The binder covers a patch of the target where a helical stretch lies beside a beta strand, presenting leucines, a valine and a tryptophan with acidic residues around them. The target is a halobacterial output domain-containing protein from Halorussus, possibly just one domain of it.

Target sequence: MAITTPPREPDSMPVAERHHPPAASEPLSRTVFAALAGAEGVEPTDLDFELYDYLDPEALDALYRHSSSDEGWSVTFAVRDYEVSVESNGRVAVYEIG

The starting design was an 85-residue minibinder: SRAEWRRETERLRDGGRSATLPYRIRPPEDPALSPAEVEARVARARARPVAFALALLRQASSPERIVRFRFRGDGVEMEMELRLQ

A model of the two together, with the target as the first chain:
Amino acid sequence: MAITTPPREPDSMPVAERHHPPAASEPLSRTVFAALAGAEGVEPTDLDFELYDYLDPEALDALYRHSSSDEGWSVTFAVRDYEVSVESNGRVAVYEIG
Amino acid sequence: SRAEWRRETERLRDGGRSATLPYRIRPPEDPALSPAEVEARVARARARPVAFALALLRQASSPERIVRFRFRGDGVEMEMELRLQ
């Protein structure tokens, strides 16, 4: 007997989305910071909060840096009124918390 | 049918702080693997989420934050929810 249950997809659309290039010299956390600035509608230099207050950017960067192509992961965490999703493929999505 | 999720717990310690991390894990289903090989793959897969959680434990934070981690590698699937206080 085959049981097929597709995974549930979120119905919400992100308010900002970035893709960290695989060959980027900058850390992944910089892409997260840029996505948050995009969600706020400001330049990164004008953001009035720091990512470090919500998630250690060095921990996130180390997780990404040590990833292999044979692995898949995602991390989801809250930043102020947003939920941030980071995937091992470099996708960073920012959602409003309703 | 799929392999069932196993519920497991990892205890983390760092600088006098400690946390208990409940998680669920689905081991590889490859019948060519011995039980020892299955557990070795589980141990390797767990190491990365545990290292990440330990790094987060060191961080001062608000009273209630939830970090969700999903991982897939070596035929292992893993889900962890870290509740920071």

Its helix lay across target Leu55, Ala59 and Leu63, while its third strand paired with the target strand from Gly72 to Thr76. Nothing here was made or tested in a lab, and all structures and outcomes are computed. Each step mutated the binder's running best, initially this design.

The first step was Arg48→Glu/Arg72→Glu. Arg48, on the binder's helix, formed a salt bridge with target Glu71 and hydrogen bonds to the backbone of Leu63 and His66. Arg72, on the third strand, paired backbone to backbone with target Gly72. Predicted binding after these mutations was reduced. Glu72 kept the pairing, but Glu48, though touching Leu63, placed a negative charge near Glu71. Repulsion is a likely cause, although the mutations were not separated.

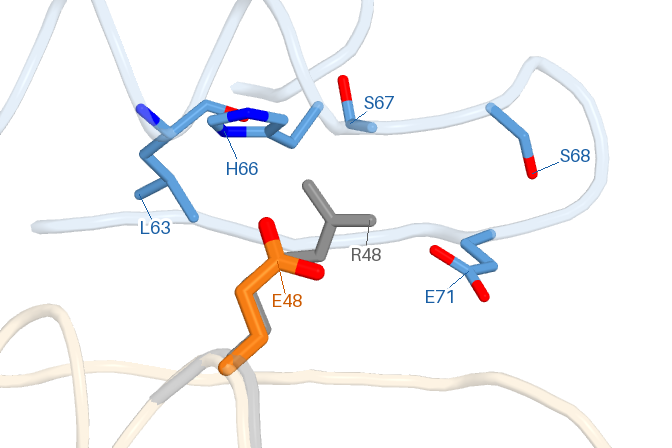
Arg48→Glu near target Leu63, His66 and Glu71, with the old side chain in gray, the new one in orange and target residues in blue. Only one of the repeated predictions is pictured each time, with dashes for its possible hydrogen bonds; a bond that most other predictions lack is treated as absent in the text.

Phe69→Arg changed a third-strand residue that nestled against target Leu63, Trp73 and Val75. Compared with the running best, it was predicted to reduce affinity sharply. No reliable bound arrangement emerged, so the new contacts are unknown. A charged group was probably a poor fit among such greasy neighbors.

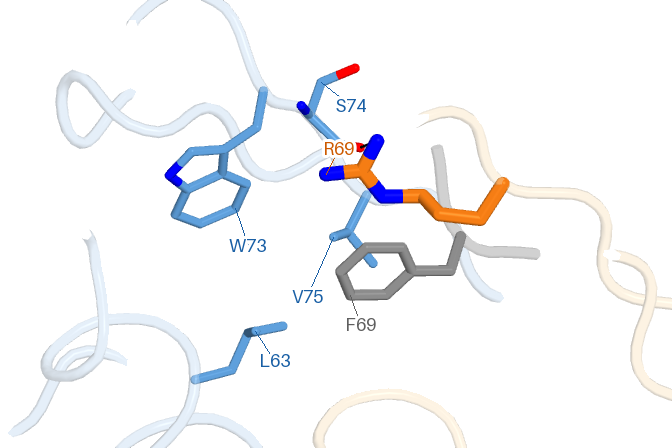
Phe69→Arg with target Leu63, Trp73 and Val75.

Arg68→Tyr/Arg70→Lys altered the residues on either side, which made backbone hydrogen bonds to target Thr76 and Ser74, respectively. Arg68 also had a salt bridge to target Glu83. This variant was predicted to bind more tightly and became the running best. The strand pairing survived, and Tyr68 gave up the salt bridge to lie against target Thr4, Thr5 and Thr76. A broad ring may suit these threonines, though Lys70 could share the credit.

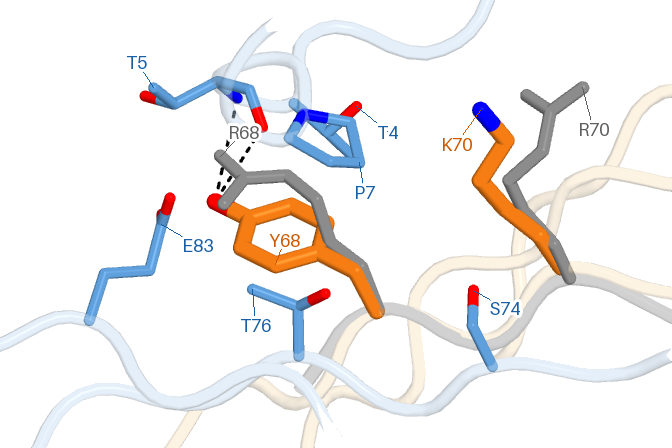
Arg68→Tyr/Arg70→Lys with target Thr4, Thr5, Ser74, Thr76 and Glu83.

Next came Pro63→Ala/Arg65→Thr. Pro63, in a binder loop, grazed target Asp53, while Arg65, on the third strand, rested on target Tyr54 and hydrogen-bonded to its backbone. The computed outcome was a wash, and the running best stayed. Ala63 made no lasting contact and Thr65 only brushed Tyr54 and Leu55. The hydrogen bond seemed dispensable, or was offset by new binder contacts with target Met1 and Ile3.

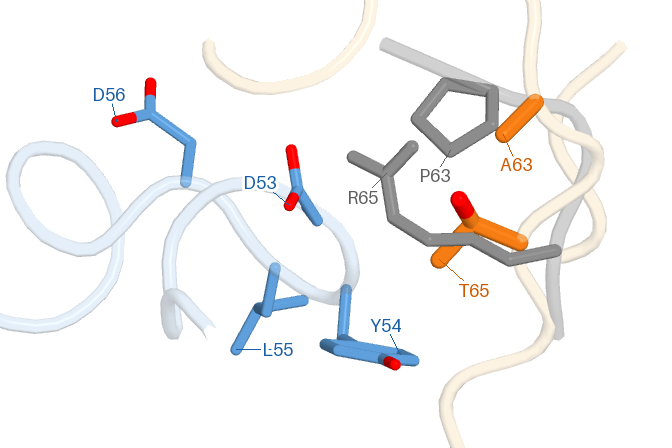
Pro63→Ala/Arg65→Thr with target Asp53, Tyr54 and Leu55.

Ile66→Leu/Phe71→Pro involved two third-strand residues, with Ile66 skimming target Phe77 and Phe71 leaning on target Glu71. Introducing them brought a steep decline in predicted binding, and the complex could not be modelled with confidence. Proline lacks a backbone NH and fits poorly in strands, so it may have disrupted the pairing, but Leu66 cannot be cleared.

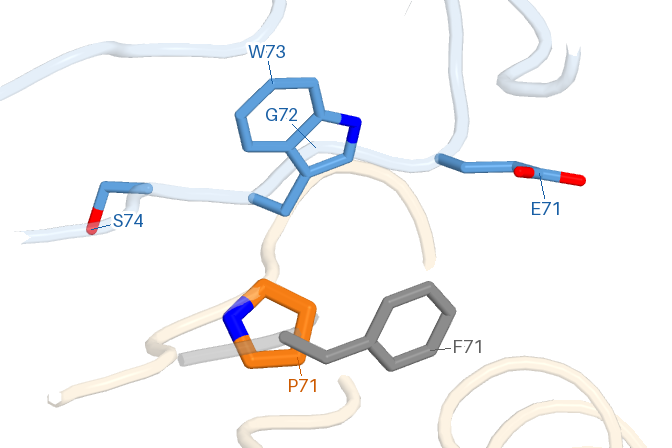
Phe71→Pro with target Glu71, Gly72, Trp73 and Ser74.

Arg48→Leu/Tyr68→Arg replaced the salt-bridge partner of target Glu71 and the ring lying on target Thr4, Thr5 and Thr76. Modelled binding was reduced. Leu48 reached target Leu63 and Trp73 but could not pair with a charge, and Arg68 kept only the backbone bond to Thr76. Either loss could have been responsible.

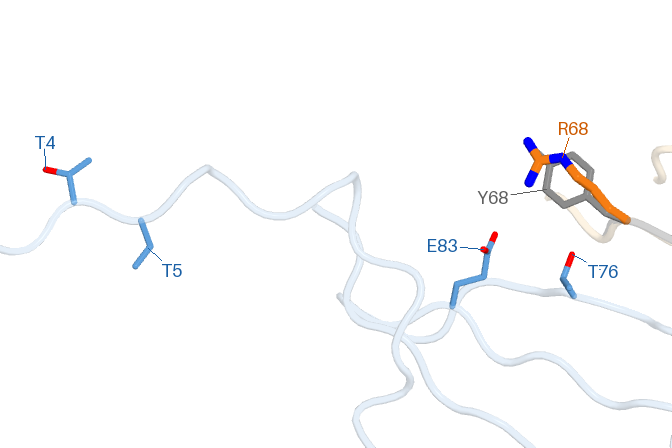
Tyr68→Arg with target Thr4, Thr5, Thr76 and Glu83.

Phe69→Gln returned to the ring set among target Leu63, Trp73 and Val75. It was predicted to weaken affinity greatly. Gln69 made only glancing contact with target Ser74 and Val75, and binder Phe52 and Val67 both lost touch with target Leu55. With a neutral polar residue faring as badly as arginine, the position appeared to need hydrophobic bulk.

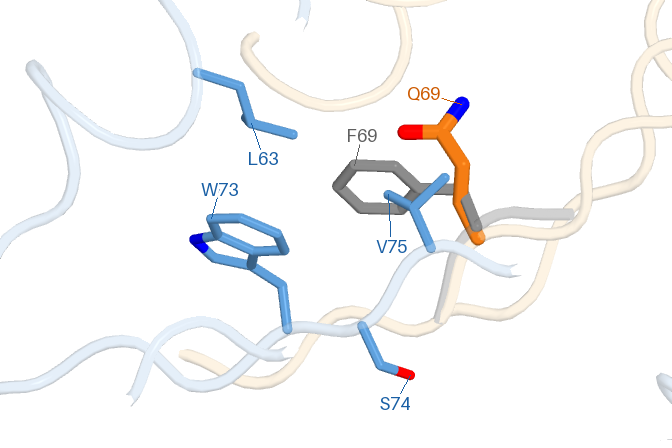
Phe69→Gln with target Leu63, Trp73 and Val75.

Arg48→Ser changed the helix residue that bridged to target Glu71, this time alone. The variant was predicted to bind far less tightly than the running best. Ser48 had no stable partner, the binder shifted, and its Phe52 came away from target Leu55 and Ala59. The long, positive side chain may have helped hold the whole helix in place.

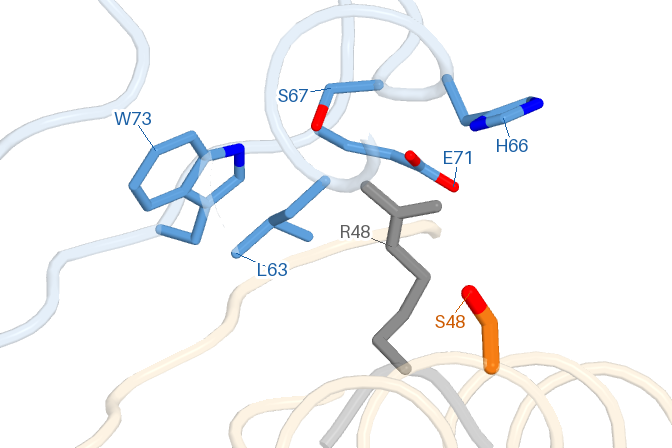
Arg48→Ser with target Leu63, His66, Glu71 and Trp73.

Ala55→Phe/Leu56→Lys lay farther along the binder's helix. Ala55 sat lightly against target Asp56 and Ala59, and Leu56 pressed on both of those and on target Leu55. The predicted outcome was a heavy loss, with no trustworthy placement of the binder. A ring may not fit where alanine did, or lysine may be a poor substitute beside a leucine, and this step could not distinguish the two.

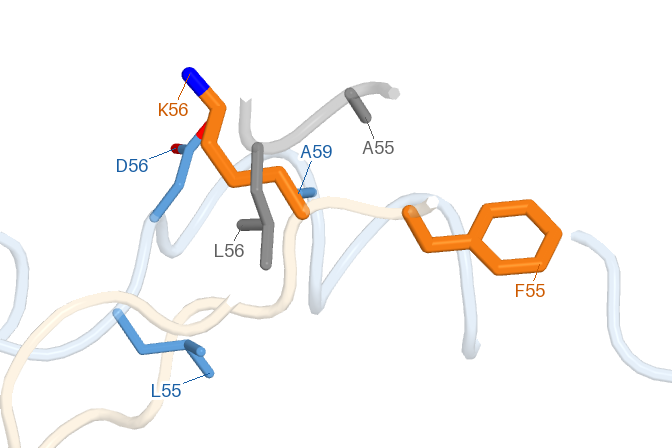
Ala55→Phe/Leu56→Lys, laid onto the earlier design's pose, with target Leu55, Asp56 and Ala59.

Ile66→Met altered the strand residue that only skimmed target Phe77. It produced a decline in computed binding. Met66 brushed target Thr76, Phe77 and Ala78, and these faint contacts explain little. Isoleucine's branched side chain favors strands, so it may have been supporting the binder's own shape.

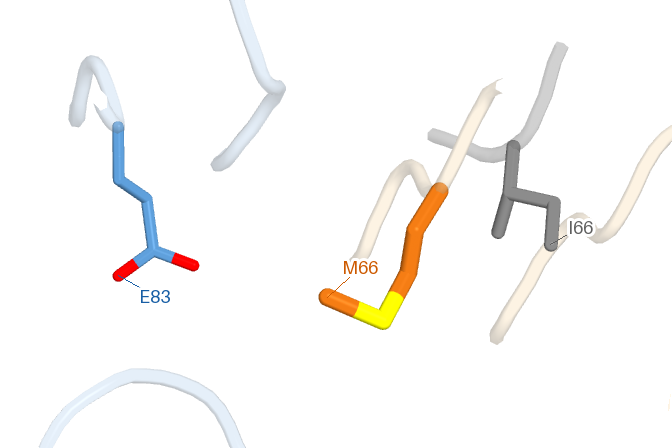
Ile66→Met with target Glu83.

In Phe71→Thr/Glu81→Trp, the old phenylalanine leaned on target Glu71, and the old glutamate, on the binder's fourth strand, grazed target Ile3 and Thr4. Predicted binding was greatly reduced. Thr71 met target Trp73 and Trp81 met Thr4, but the binder moved and its Phe52 and Val67 left target Leu55. The new contacts apparently could not make up for that, whichever mutation caused it.

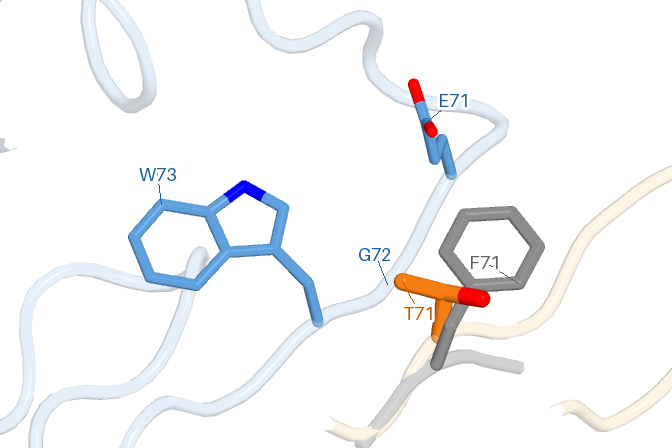
Phe71→Thr with target Glu71, Gly72 and Trp73.

Arg24→Glu/Arg48→Lys combined a second-strand residue that had no consistent target contact with the partner of target Glu71. The pair was predicted to preserve affinity, leaving the running best unchanged. Glu24 stayed uninvolved, while Lys48 kept the salt bridge, touched target Leu63 and hydrogen-bonded to the backbone of His66. Positive charge with enough reach seemed to be the requirement at position 48.

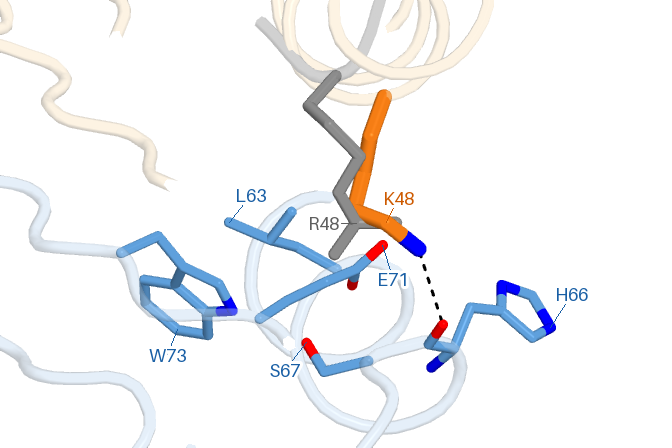
Arg48→Lys with target Leu63, His66 and Glu71.

Arg72→Gln changed the strand residue whose backbone paired with target Gly72. The variant was expected to bind about as tightly as the running best and was not kept. Gln72 made the same bond, which needs no particular side chain. That tolerance hints that position 48 was the greater problem in the first step.

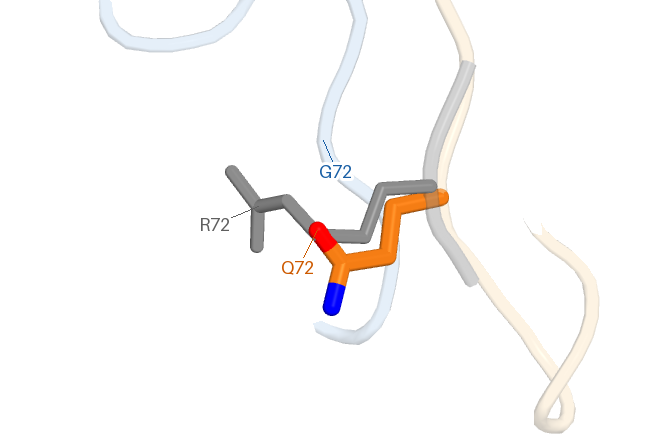
Arg72→Gln with target Gly72.

Arg7→His was on the binder's first strand, where arginine made only fleeting contact with target Met1. The computed outcome was a gain, and this became the running best. His7 brushed target Ile3, and binder Tyr68 traded contact with target Thr4 for Pro7. That same trade had accompanied Arg24→Glu/Arg48→Lys without benefit, so the contacts do not explain the improvement.

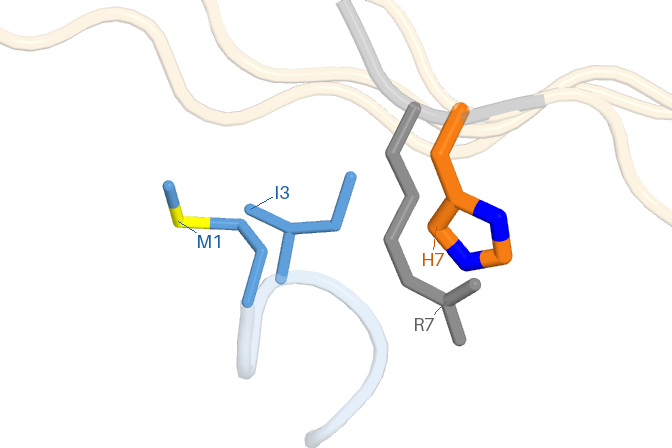
Arg7→His with target Met1 and Ile3.

Glu79→Arg reversed the charge of a fourth-strand residue that lightly touched target Ile3. With it came a decline in predicted binding. Arg79 formed no persistent target contact, and so small a change at the interface leaves the cause unclear.

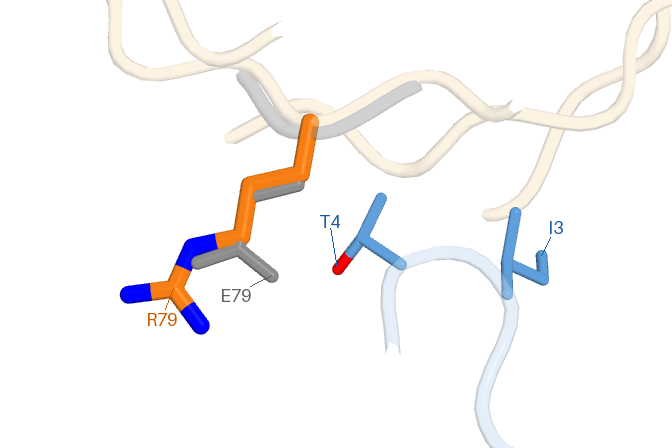
Glu79→Arg with target Ile3 and Thr4.

In Pro22→Trp/Leu56→Gln, the second-strand proline rested on target Met1 and Ile3, and the helix leucine on target Leu55, Asp56 and Ala59. Modelled binding was reduced. Trp22 kept only Met1, while Gln56 lost Ala59 but gained a hydrogen bond to the backbone of Asp56. Lost nonpolar contact may have outweighed that bond, though neither mutation was tried alone.

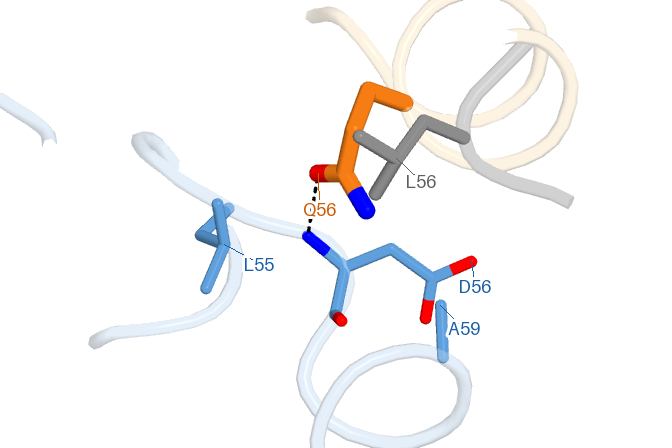
Leu56→Gln with target Leu55, Asp56 and Ala59.

Glu81→Phe replaced the fourth-strand glutamate that grazed target Ile3. It was predicted to reduce affinity by a wide margin. Phe81 only skimmed target Ile3, Thr4 and Thr5, while binder Phe52 lost target Leu55 and Val67 lost Phe77. The earlier variant carrying Trp81 also fared badly, suggesting that a bulky ring here unsettles the main interface.

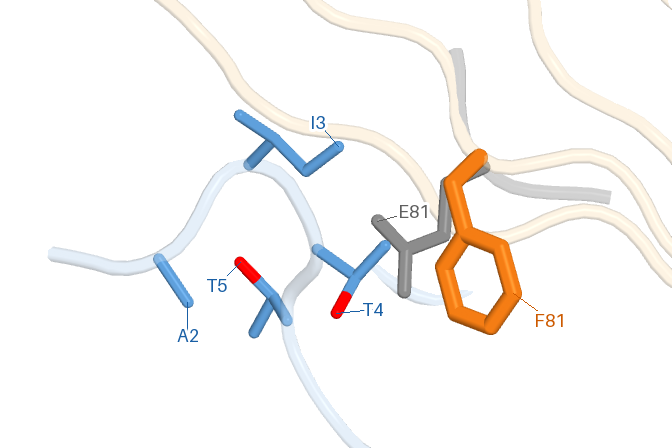
Glu81→Phe with target Ile3, Thr4 and Thr5.

Gln59→Met changed a binder loop residue that touched target Tyr52 and Asp56 and hydrogen-bonded to the Tyr52 backbone. This variant was predicted to bind less tightly than the running best. Met59 lay against target Leu55 and Asp56 but lost the bond to Tyr52. The exposed backbone there probably preferred glutamine's polar amide.

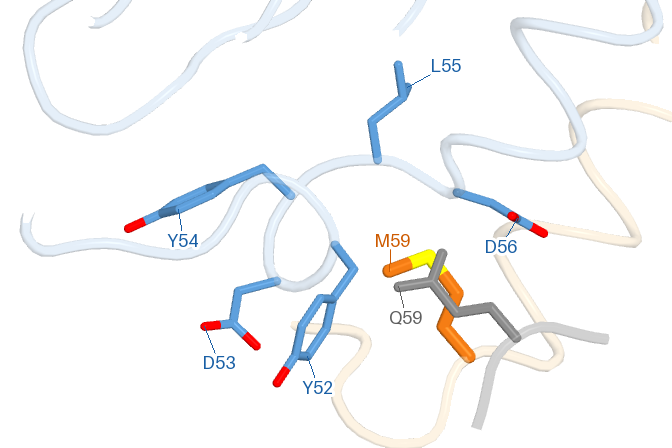
Gln59→Met with target Tyr52, Leu55 and Asp56.

The best design overall carried Arg7→His/Arg68→Tyr/Arg70→Lys. Its predicted binding was far better than the starting design's, with a confidently modelled interface.

Final sequence: SRAEWRHETERLRDGGRSATLPYRIRPPEDPALSPAEVEARVARARARPVAFALALLRQASSPERIVYFKFRGDGVEMEMELRLQ

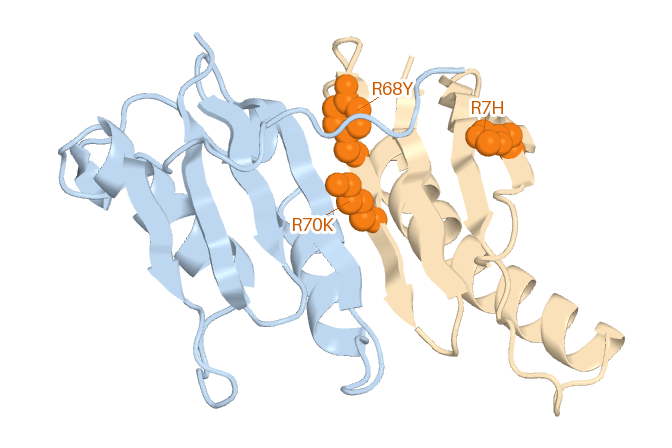
The final complex, with the target in pale blue, the binder in pale orange and the side chains that differ from the start as orange spheres.

For this target, the predictions favor a hydrophobic center held beside a paired strand. Binder Phe69 filled the space by target Leu63, Trp73 and Val75, and a large nonpolar side chain looks essential there. Binder Phe52, Ala55, Leu56 and Val67 extended that surface toward target Leu55 and Ala59, although none was mutated alone. Binder positions 68, 70 and 72 supplied backbone bonds to target Thr76, Ser74 and Gly72, with Tyr68 and Lys70 favored as a pair and either arginine or glutamine acceptable at 72.

Around that center, the predictions favor a long positive side chain at binder position 48 to meet target Glu71, and glutamine at 59 for the backbone of target Tyr52. They also favor His7, Ile66 and Glu79 in the binder, for less clear reasons. They argue against polar residues at 69, a short or acidic residue at 48 and bulky rings at 81, and more tentatively against proline in the pairing strand or crowding and polarity at 55 and 56.